Designing a minibinder against CpxP

The target is the cell-envelope stress modulator CpxP from Pectobacteriaceae.

Target sequence: MRQVSALSLVSLLVLGSSAAASETDNASKGIWSHDETATVTVSGHQGMFDGVRLTELQRQQMRDLMQLARQELPELNTNDVEVMHRLIIAEKFDEAAVRAQAEKMAQRQVVRQVEMAKVRNQMYNLLTSEQKQILAQKHQQRMESMRQQMDRVNQASARKQ

Starting binder sequence: MDIDELFEKVKEILESVQELLEELLEKADPKTREAVRKLAKAFIILKPQIYDELDFVYLKEYFSMTPEEREAYERRRRQ

This is the structural model for those sequences.
């Protein structure tokens, strides 16, 4: 028997009520509070929301999305390292066993990456067009920075040989 | 150490590694330089993957906070 989270169902109903109450309180505080006006973006570092300011409703919706997420960030599994090591040092190479272990490790990463992308996509689609444009500009800046780093590395390699 | 401090320390480490790899490219003999070049290219691709993983940890921590915890966190961060 699978239990549906009471928080998920109640969150949908309460979100409307909480949003109204939160909006009233936040509007009053935002008008009169310098600290709320000086609040930096969600992330003070490079990340998905770099340069973006969120409304309280968006933050609440993103909290609900994150609570529904089932995956944690990947951790190294020392058992996987030990199993692969034992296969590598074996007297006879067992391709089937190595392939199975490598596929198992890769599949864990696929599951985690798909879940992370899903959550980020859901959060992204809560953003306004203006917020999305800010992210697009930051993304272009990061891609240009990466291209310049690659060019420097390639140029250094070609210089003497 | 909180998540902001972790992010800043990881950023410092990653940028230090990048600087070291670029220094080694300039100073290494030709055979070693090719190995360093391959590593430097791989690291340029790896860095954003590490930042994406850290950012996801941050998002999970930030959006799991109660309103009270978030207020305290944001006040502390502004200091």
């Amino acid at each position: 028997m699978r239990q549906v989270s009471a928080l998920s169902l109640v969150s949908l109903l309460v979100l409307g009520s909480s949003a109204a109450a939160s909006e009233t309180d936040n509007a009053s505080k935002g008008i009169w509070s310098h600290d709320e006006t000086a609040t930096v973006t969600v992330s003070g570092h490079q990340g998905m929301f770099d340069g973006v300011r969120l409304t309280e409703l968006q933050r609440q919706q993103m909290r609900d999305l994150m609570q529904l997420a089932r995956q944690e960030l990947p951790e190294l599994n020392t058992n996987d390292v030990e199993v692969m090591h034992r296969l590598i040092i074996a007297e006879k190479f067992d391709e089937a066993a190595v392939r199975a272990q490598a596929e198992k490790m890769a599949q864990r990463q696929v599951v985690r990456q798909v879940e992370m992308a899903k959550v980020r996509n859901q959060m992204y689609n809560l953003l306004t067009s203006e917020q999305k444009q800010i992210l697009a500009q930051k993304h272009q800046q990061r891609m240009e920075s990466m291209r310049q780093q690659m060019d420097r590395v390639n140029q250094a390699s070609a210089r003497k040989q | 150490m909180d998540i902001d401090e972790l992010f800043e320390k990881v950023k410092e480490i990653l940028e230090s590694v990048q600087e070291l790899l670029e220094e080694l490219l300039e100073k290494a003999d030709p055979k070693t330089r090719e190995a360093v070049r391959k590593l430097a290219k791989a690291f340029i691709i790896l860095k954003p993957q590490i930042y994406d993983e850290l950012d996801f940890v941050y998002l999970k921590e930030y959006f799991s906070m109660t309103p009270e915890e978030r207020e305290a966190y944001e006040r502390r961060r502004r200091q």

Every structure and every effect on binding described here comes from a computer prediction of the interface, with nothing measured.

Q: What happens if the binder's second helix takes I to L at position 45 and K to E at position 47?

A: The pair is predicted to be harmless but no help. L45 rests against the target's M150 as I45 does, while E47 gives up only a faint contact with the target's Q149. The binder shifts and loses some contacts around the target's V42. The starting design remains the incumbent, the best design so far.

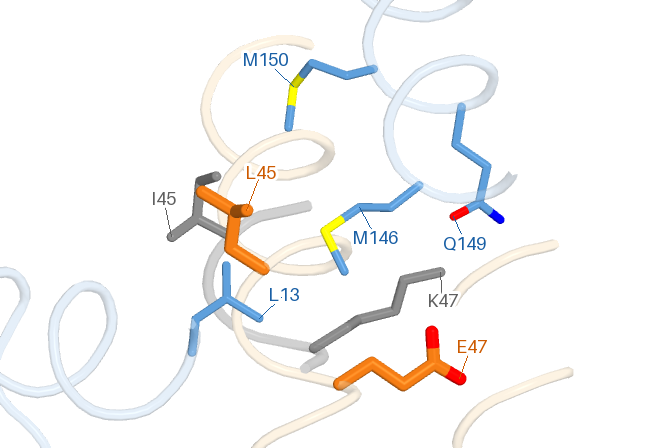
I to L at position 45 and K to E at position 47 near the target's M146, Q149 and M150, with old side chains gray, new ones orange and target residues blue. In every panel, a dashed line is a polar contact in that particular model; the text follows the consensus of the predictions, so the two can differ.

Q: What about R to W at position 37 with A to F at position 40, in the same helix?

A: This mutant is expected to reduce affinity and is dropped. In the incumbent, both residues lie against the target's V153, and R37 hydrogen bonds to its S157. Two aromatic rings may crowd this spot, but the mutant cannot be placed reliably, so its contacts are unknown.

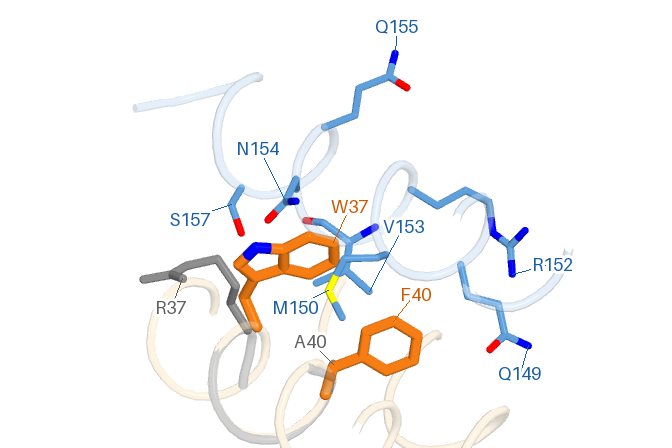
R to W at position 37 and A to F at position 40, overlaid on the earlier pose near the target's V153, N154 and S157.

Q: How does the second helix respond to K to F at position 41 with A to G at position 42?

A: The combination is predicted to be helpful. K41 lies across the target's M150 and V153 and hydrogen bonds to its N154. F41 trades that bond for close contact with all three, and a nonpolar ring plausibly suits this largely greasy patch. Position 42 has no lasting target contact either way. The pose adjusts, and the binder's D52 gains a salt bridge to the target's R120. Neither change can claim the credit alone, and both pass into the new incumbent.

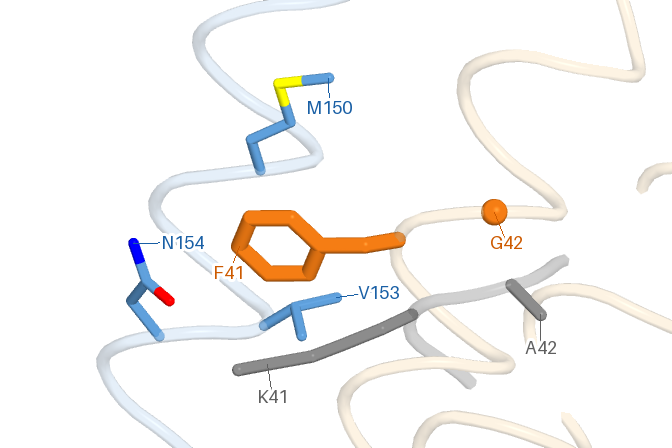
K to F at position 41 and A to G at position 42, with the target's M150, V153 and N154.

Q: What does I to P at position 13 do in the first helix?

A: It is predicted to be harmful, so I13 stays. Neither side chain holds a steady contact with the target, yet the salt bridge from the binder's D52 to the target's R120 disappears. Proline lacks the backbone hydrogen a helix needs, so it may disturb the fold that supports the interface.

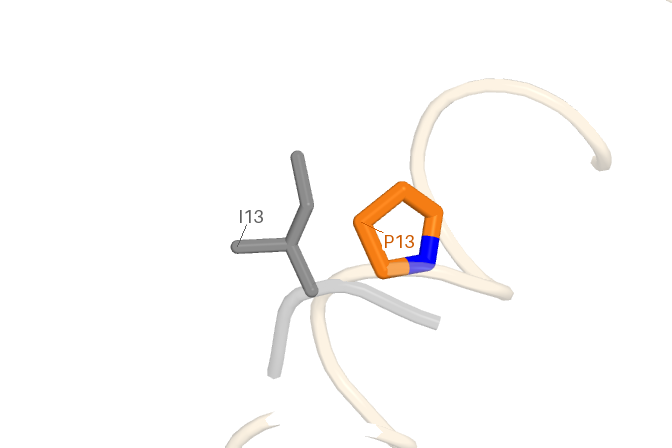
I to P at position 13, with no target residue close enough to be drawn.

Q: Suppose the second helix takes R to K at position 33 and K to Q at position 60?

A: We expect this to reduce affinity sharply, and keep the incumbent. R33 leans on the target's S157 and K160 and hydrogen bonds to the latter's backbone, whereas K33 only grazes that region. Q60 still meets the target's M66 but loses the hydrogen bond to its Q71. Either lost bond could matter, as could the accompanying shift in pose.

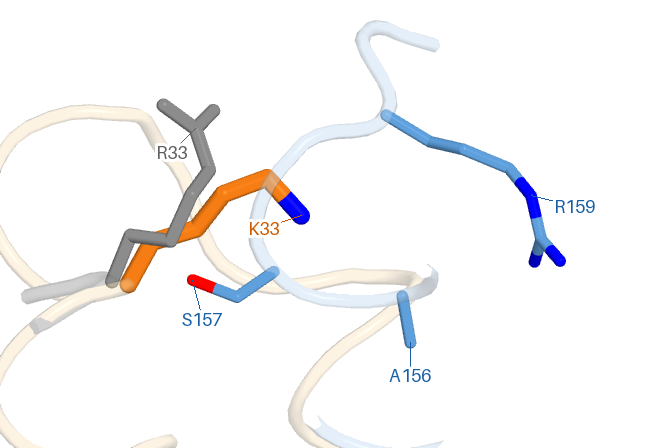
R to K at position 33 near the target's A156, S157 and R159, with the old binder overlaid on the new pose.

Q: And A to V at position 40 with S to N at position 64?

A: These changes are predicted to be very harmful and are discarded. In the second helix, V40 touches the target's V153 just as alanine does. N64, like serine, only brushes the target around its R63. These contacts explain little, but the binder shifts, and its E22 and L25 lose hold of the target's R152 and V153. Valine's extra bulk could be responsible, though the pairing leaves that open.

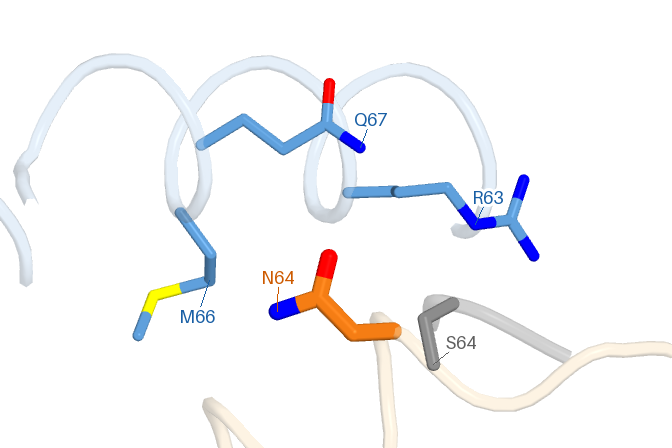
S to N at position 64 beside the target's R63, M66 and Q67.

Q: What follows from L to D at position 59, late in the second helix?

A: This is expected to reduce affinity greatly, so leucine stays. The binder's L59 sits against the target's F49. D59 instead meets the target's G47 and hydrogen bonds to its M48 backbone, and the pose moves. That bond apparently cannot repay the loss of hydrophobic contact and the cost of placing a charge there.

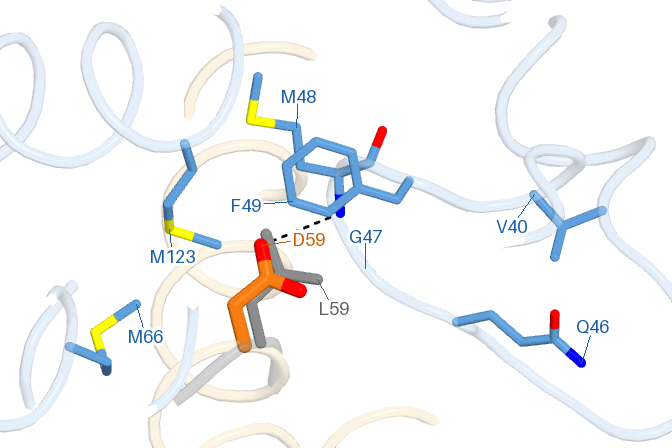
L to D at position 59 among the target's G47, M48 and F49.

Q: Then what about L to P at position 59?

A: Proline is also predicted to be very harmful and is rejected. It makes no lasting target contact, and the binder adopts a different pose. Helix distortion may contribute, but both replacements abandon the target's F49, which suggests that leucine's contact there matters.

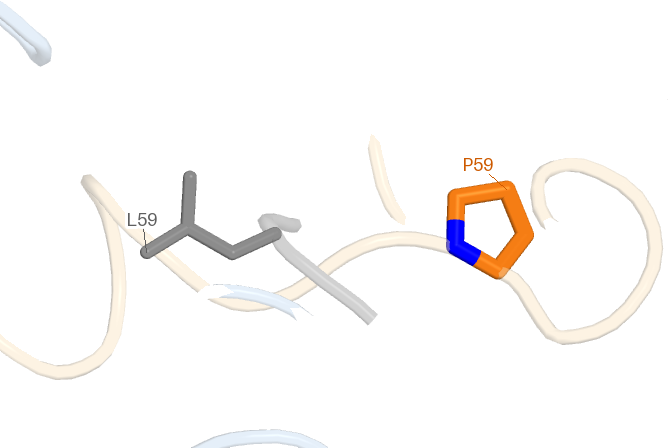
L to P at position 59, with the old binder overlaid on the new pose and no target residue close enough to be drawn.

Q: One turn along, what does F to L at position 63 do?

A: It is expected to reduce affinity markedly, and the incumbent stands. The binder's F63 fills a pocket formed by the target's F49, L54, R59, M62 and R63. L63 adds a backbone hydrogen bond to the target's R63 but no longer reaches its F49 or L54, probably because leucine is too small.

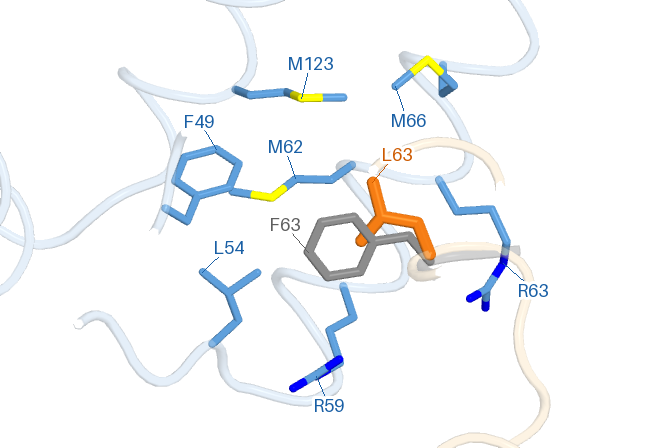
F to L at position 63 among the target's F49, L54, R59, M62 and R63.

Q: How does F to M at position 63 compare?

A: The prediction is again very harmful, so phenylalanine stays. Methionine reaches the same target residues as the ring, yet the pose shifts and the binder's E22 loses its salt bridge to the target's R152. Taken with leucine, this suggests that the pocket favors a broad, rigid aromatic shape, and that reach alone is insufficient.

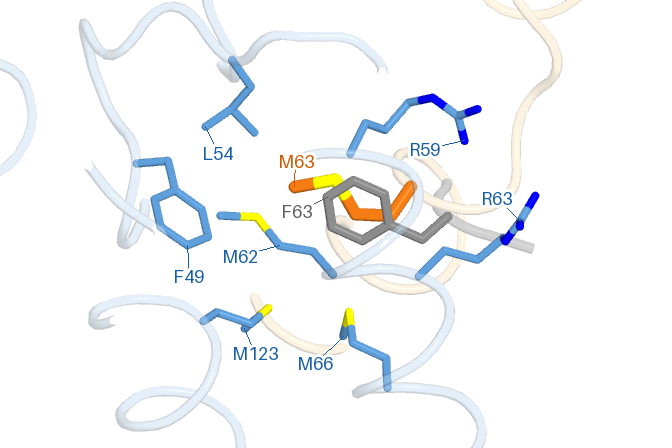
F to M at position 63 among the target's F49, L54, R59, M62 and R63.

Q: What if we make E to M at position 22, in the first helix, and R to M at position 37, in the second?

A: Together they are predicted to be harmful and are set aside. M22 still touches the target's R152 and V153, and M37 still touches its S157. But methionine cannot form glutamate's salt bridge with the target's R152. That loss is a plausible cause, although the other change and a shifted pose may share the blame.

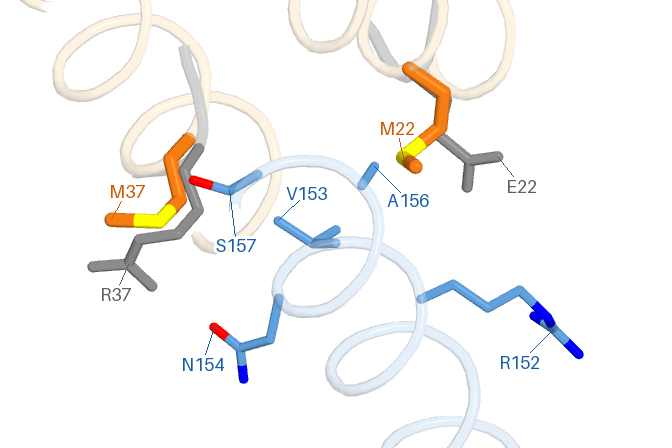
E to M at position 22 and R to M at position 37 near the target's R152, V153 and S157.

Q: What comes of L to K at position 46 with Y to L at position 51, both in the second helix?

A: This mutant is predicted to be harmless, with no clear gain, and is not carried forward. Position 46 only skims the target near its V10 with either side chain. L51 gives up tyrosine's contact with the target's Q46, while the binder's D4 gains a hydrogen bond to the target's H45. The tyrosine contact seems dispensable, or is offset here.

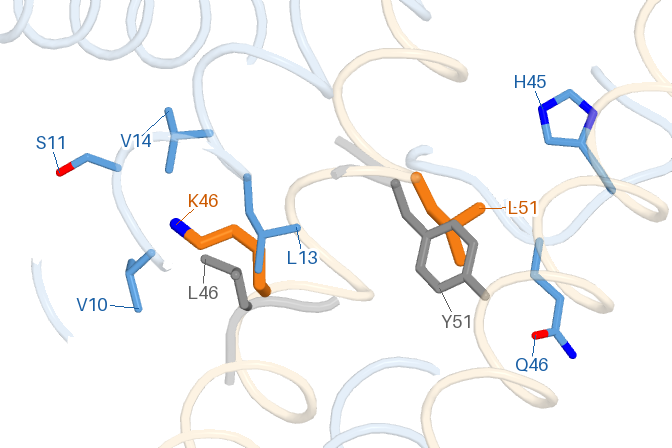
L to K at position 46 and Y to L at position 51 near the target's V10, S11 and Q46.

Q: Returning to the middle of that helix, what does F to L at position 41 do?

A: It is expected to enhance affinity, and this mutant becomes the incumbent. L41 covers the target's M150, V153 and N154, as the ring does. Nearby, the binder's R37 and Q18 gain hydrogen bonds to the target's N154 and Q149 respectively. Leucine may preserve the hydrophobic contact while letting its neighbors settle more comfortably.

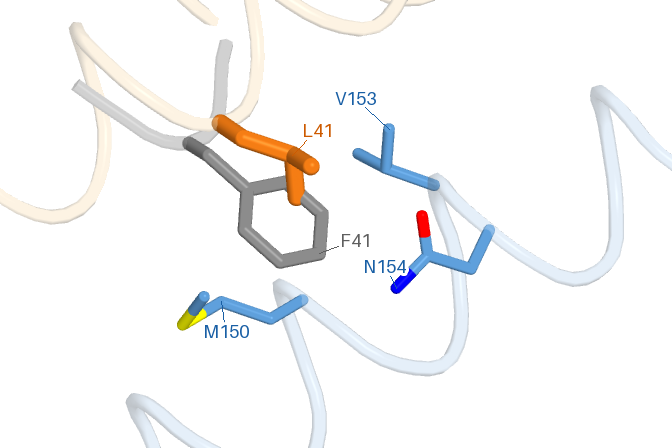
F to L at position 41 against the target's M150, V153 and N154.

Q: What about Y to E at position 51 with D to G at position 55, further along the helix?

A: The pair is predicted to be harmful and is not kept. D55 hydrogen bonds to the target's H45 and M48 backbone and forms a salt bridge with its R120. Glycine retains only a slight touch on the target's G47. E51 leaves the target's Q46 and just brushes its R142. Since an earlier mutant tolerates losing Y51, the missing aspartate is the likelier cause, though this is not isolated.

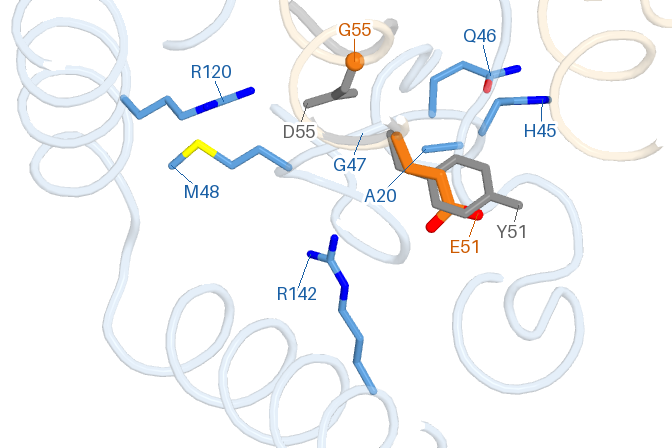
D to G at position 55 and Y to E at position 51 near the target's H45, Q46, M48, R120 and R142.

Q: How does R to F at position 33 fare, near the start of the second helix?

A: We expect it to reduce affinity, so arginine stays. F33 rests on the target's S157 and K160 just as R33 does, so the local contacts do not explain the result. Elsewhere, the binder's Q18 loses its hydrogen bond to the target's Q149, and its E22 slips off the target's V153.

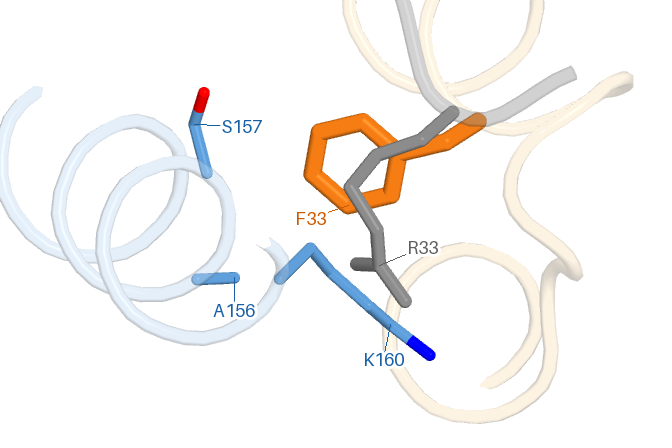
R to F at position 33 beside the target's A156, S157 and K160.

Q: What does I to A at position 44 do in that helix?

A: This change is predicted to be very harmful and is rejected. I44 spans the target's Q149 and M150, but alanine reaches only the former. The binder shifts, and its R37 and L41 both lose the target's N154. Isoleucine's hydrophobic bulk probably helps seat this whole stretch.

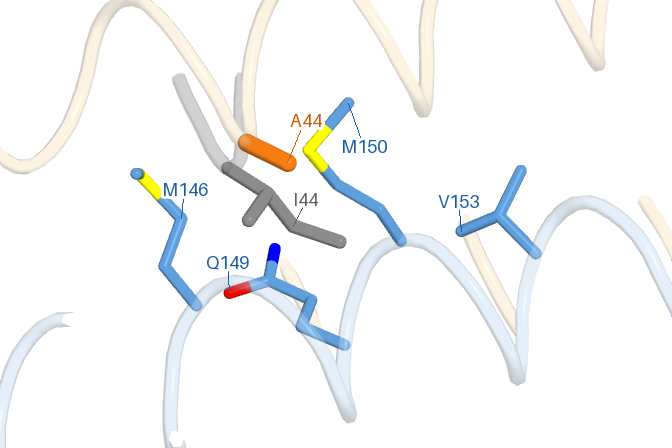
I to A at position 44 near the target's M146, Q149, M150 and V153.

Q: And L to W at position 25, in the first helix?

A: Tryptophan is expected to reduce affinity substantially, and the incumbent holds. L25 nestles against the target's V153 and S157, while W25 lies further along, on its A156, S157 and K160. The pose shifts, and the binder's E26 loses a salt bridge to the target's R159. The large ring probably does not fit leucine's place.

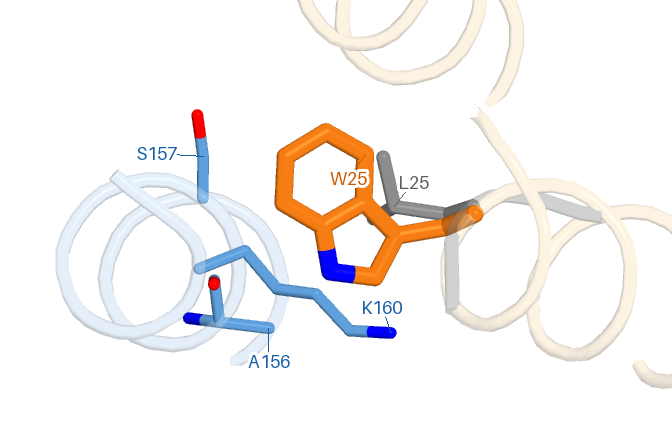
L to W at position 25 near the target's A156, S157 and K160, with the old binder overlaid on the new pose.

The best design overall differs from the start by K to L at position 41 and A to G at position 42. It is predicted to bind far better, with a confidently modelled interface.

Final binder sequence: MDIDELFEKVKEILESVQELLEELLEKADPKTREAVRKLALGFIILKPQIYDELDFVYLKEYFSMTPEEREAYERRRRQ

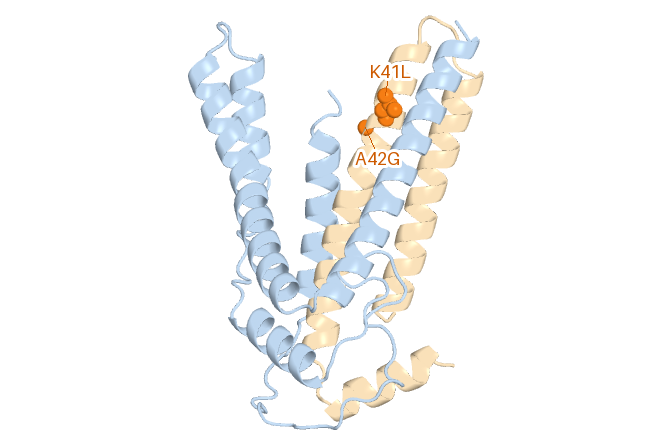
The final complex, with the target pale blue, the binder pale orange and the side chains that differ from the start as orange spheres.

So what does CpxP want from a binder? The predictions favor well-fitted hydrophobic side chains in two areas. Along the target helix bearing M150 and V153, they favor the binder's L25, L41 and I44, perhaps with a small residue at position 40. Around the target's F49, they favor leucine at binder position 59 and an aromatic ring at position 63.

They also favor keeping the binder's R33 and, on less direct evidence, its acidic E22 and D55 opposite the target's R152 and R120. Binder positions 45, 46, 47 and 51 appear more forgiving. The changes to avoid are proline within the helices, a charge at position 59, a smaller side chain at 44, a nonaromatic one at 63 and a bulky ring at 25.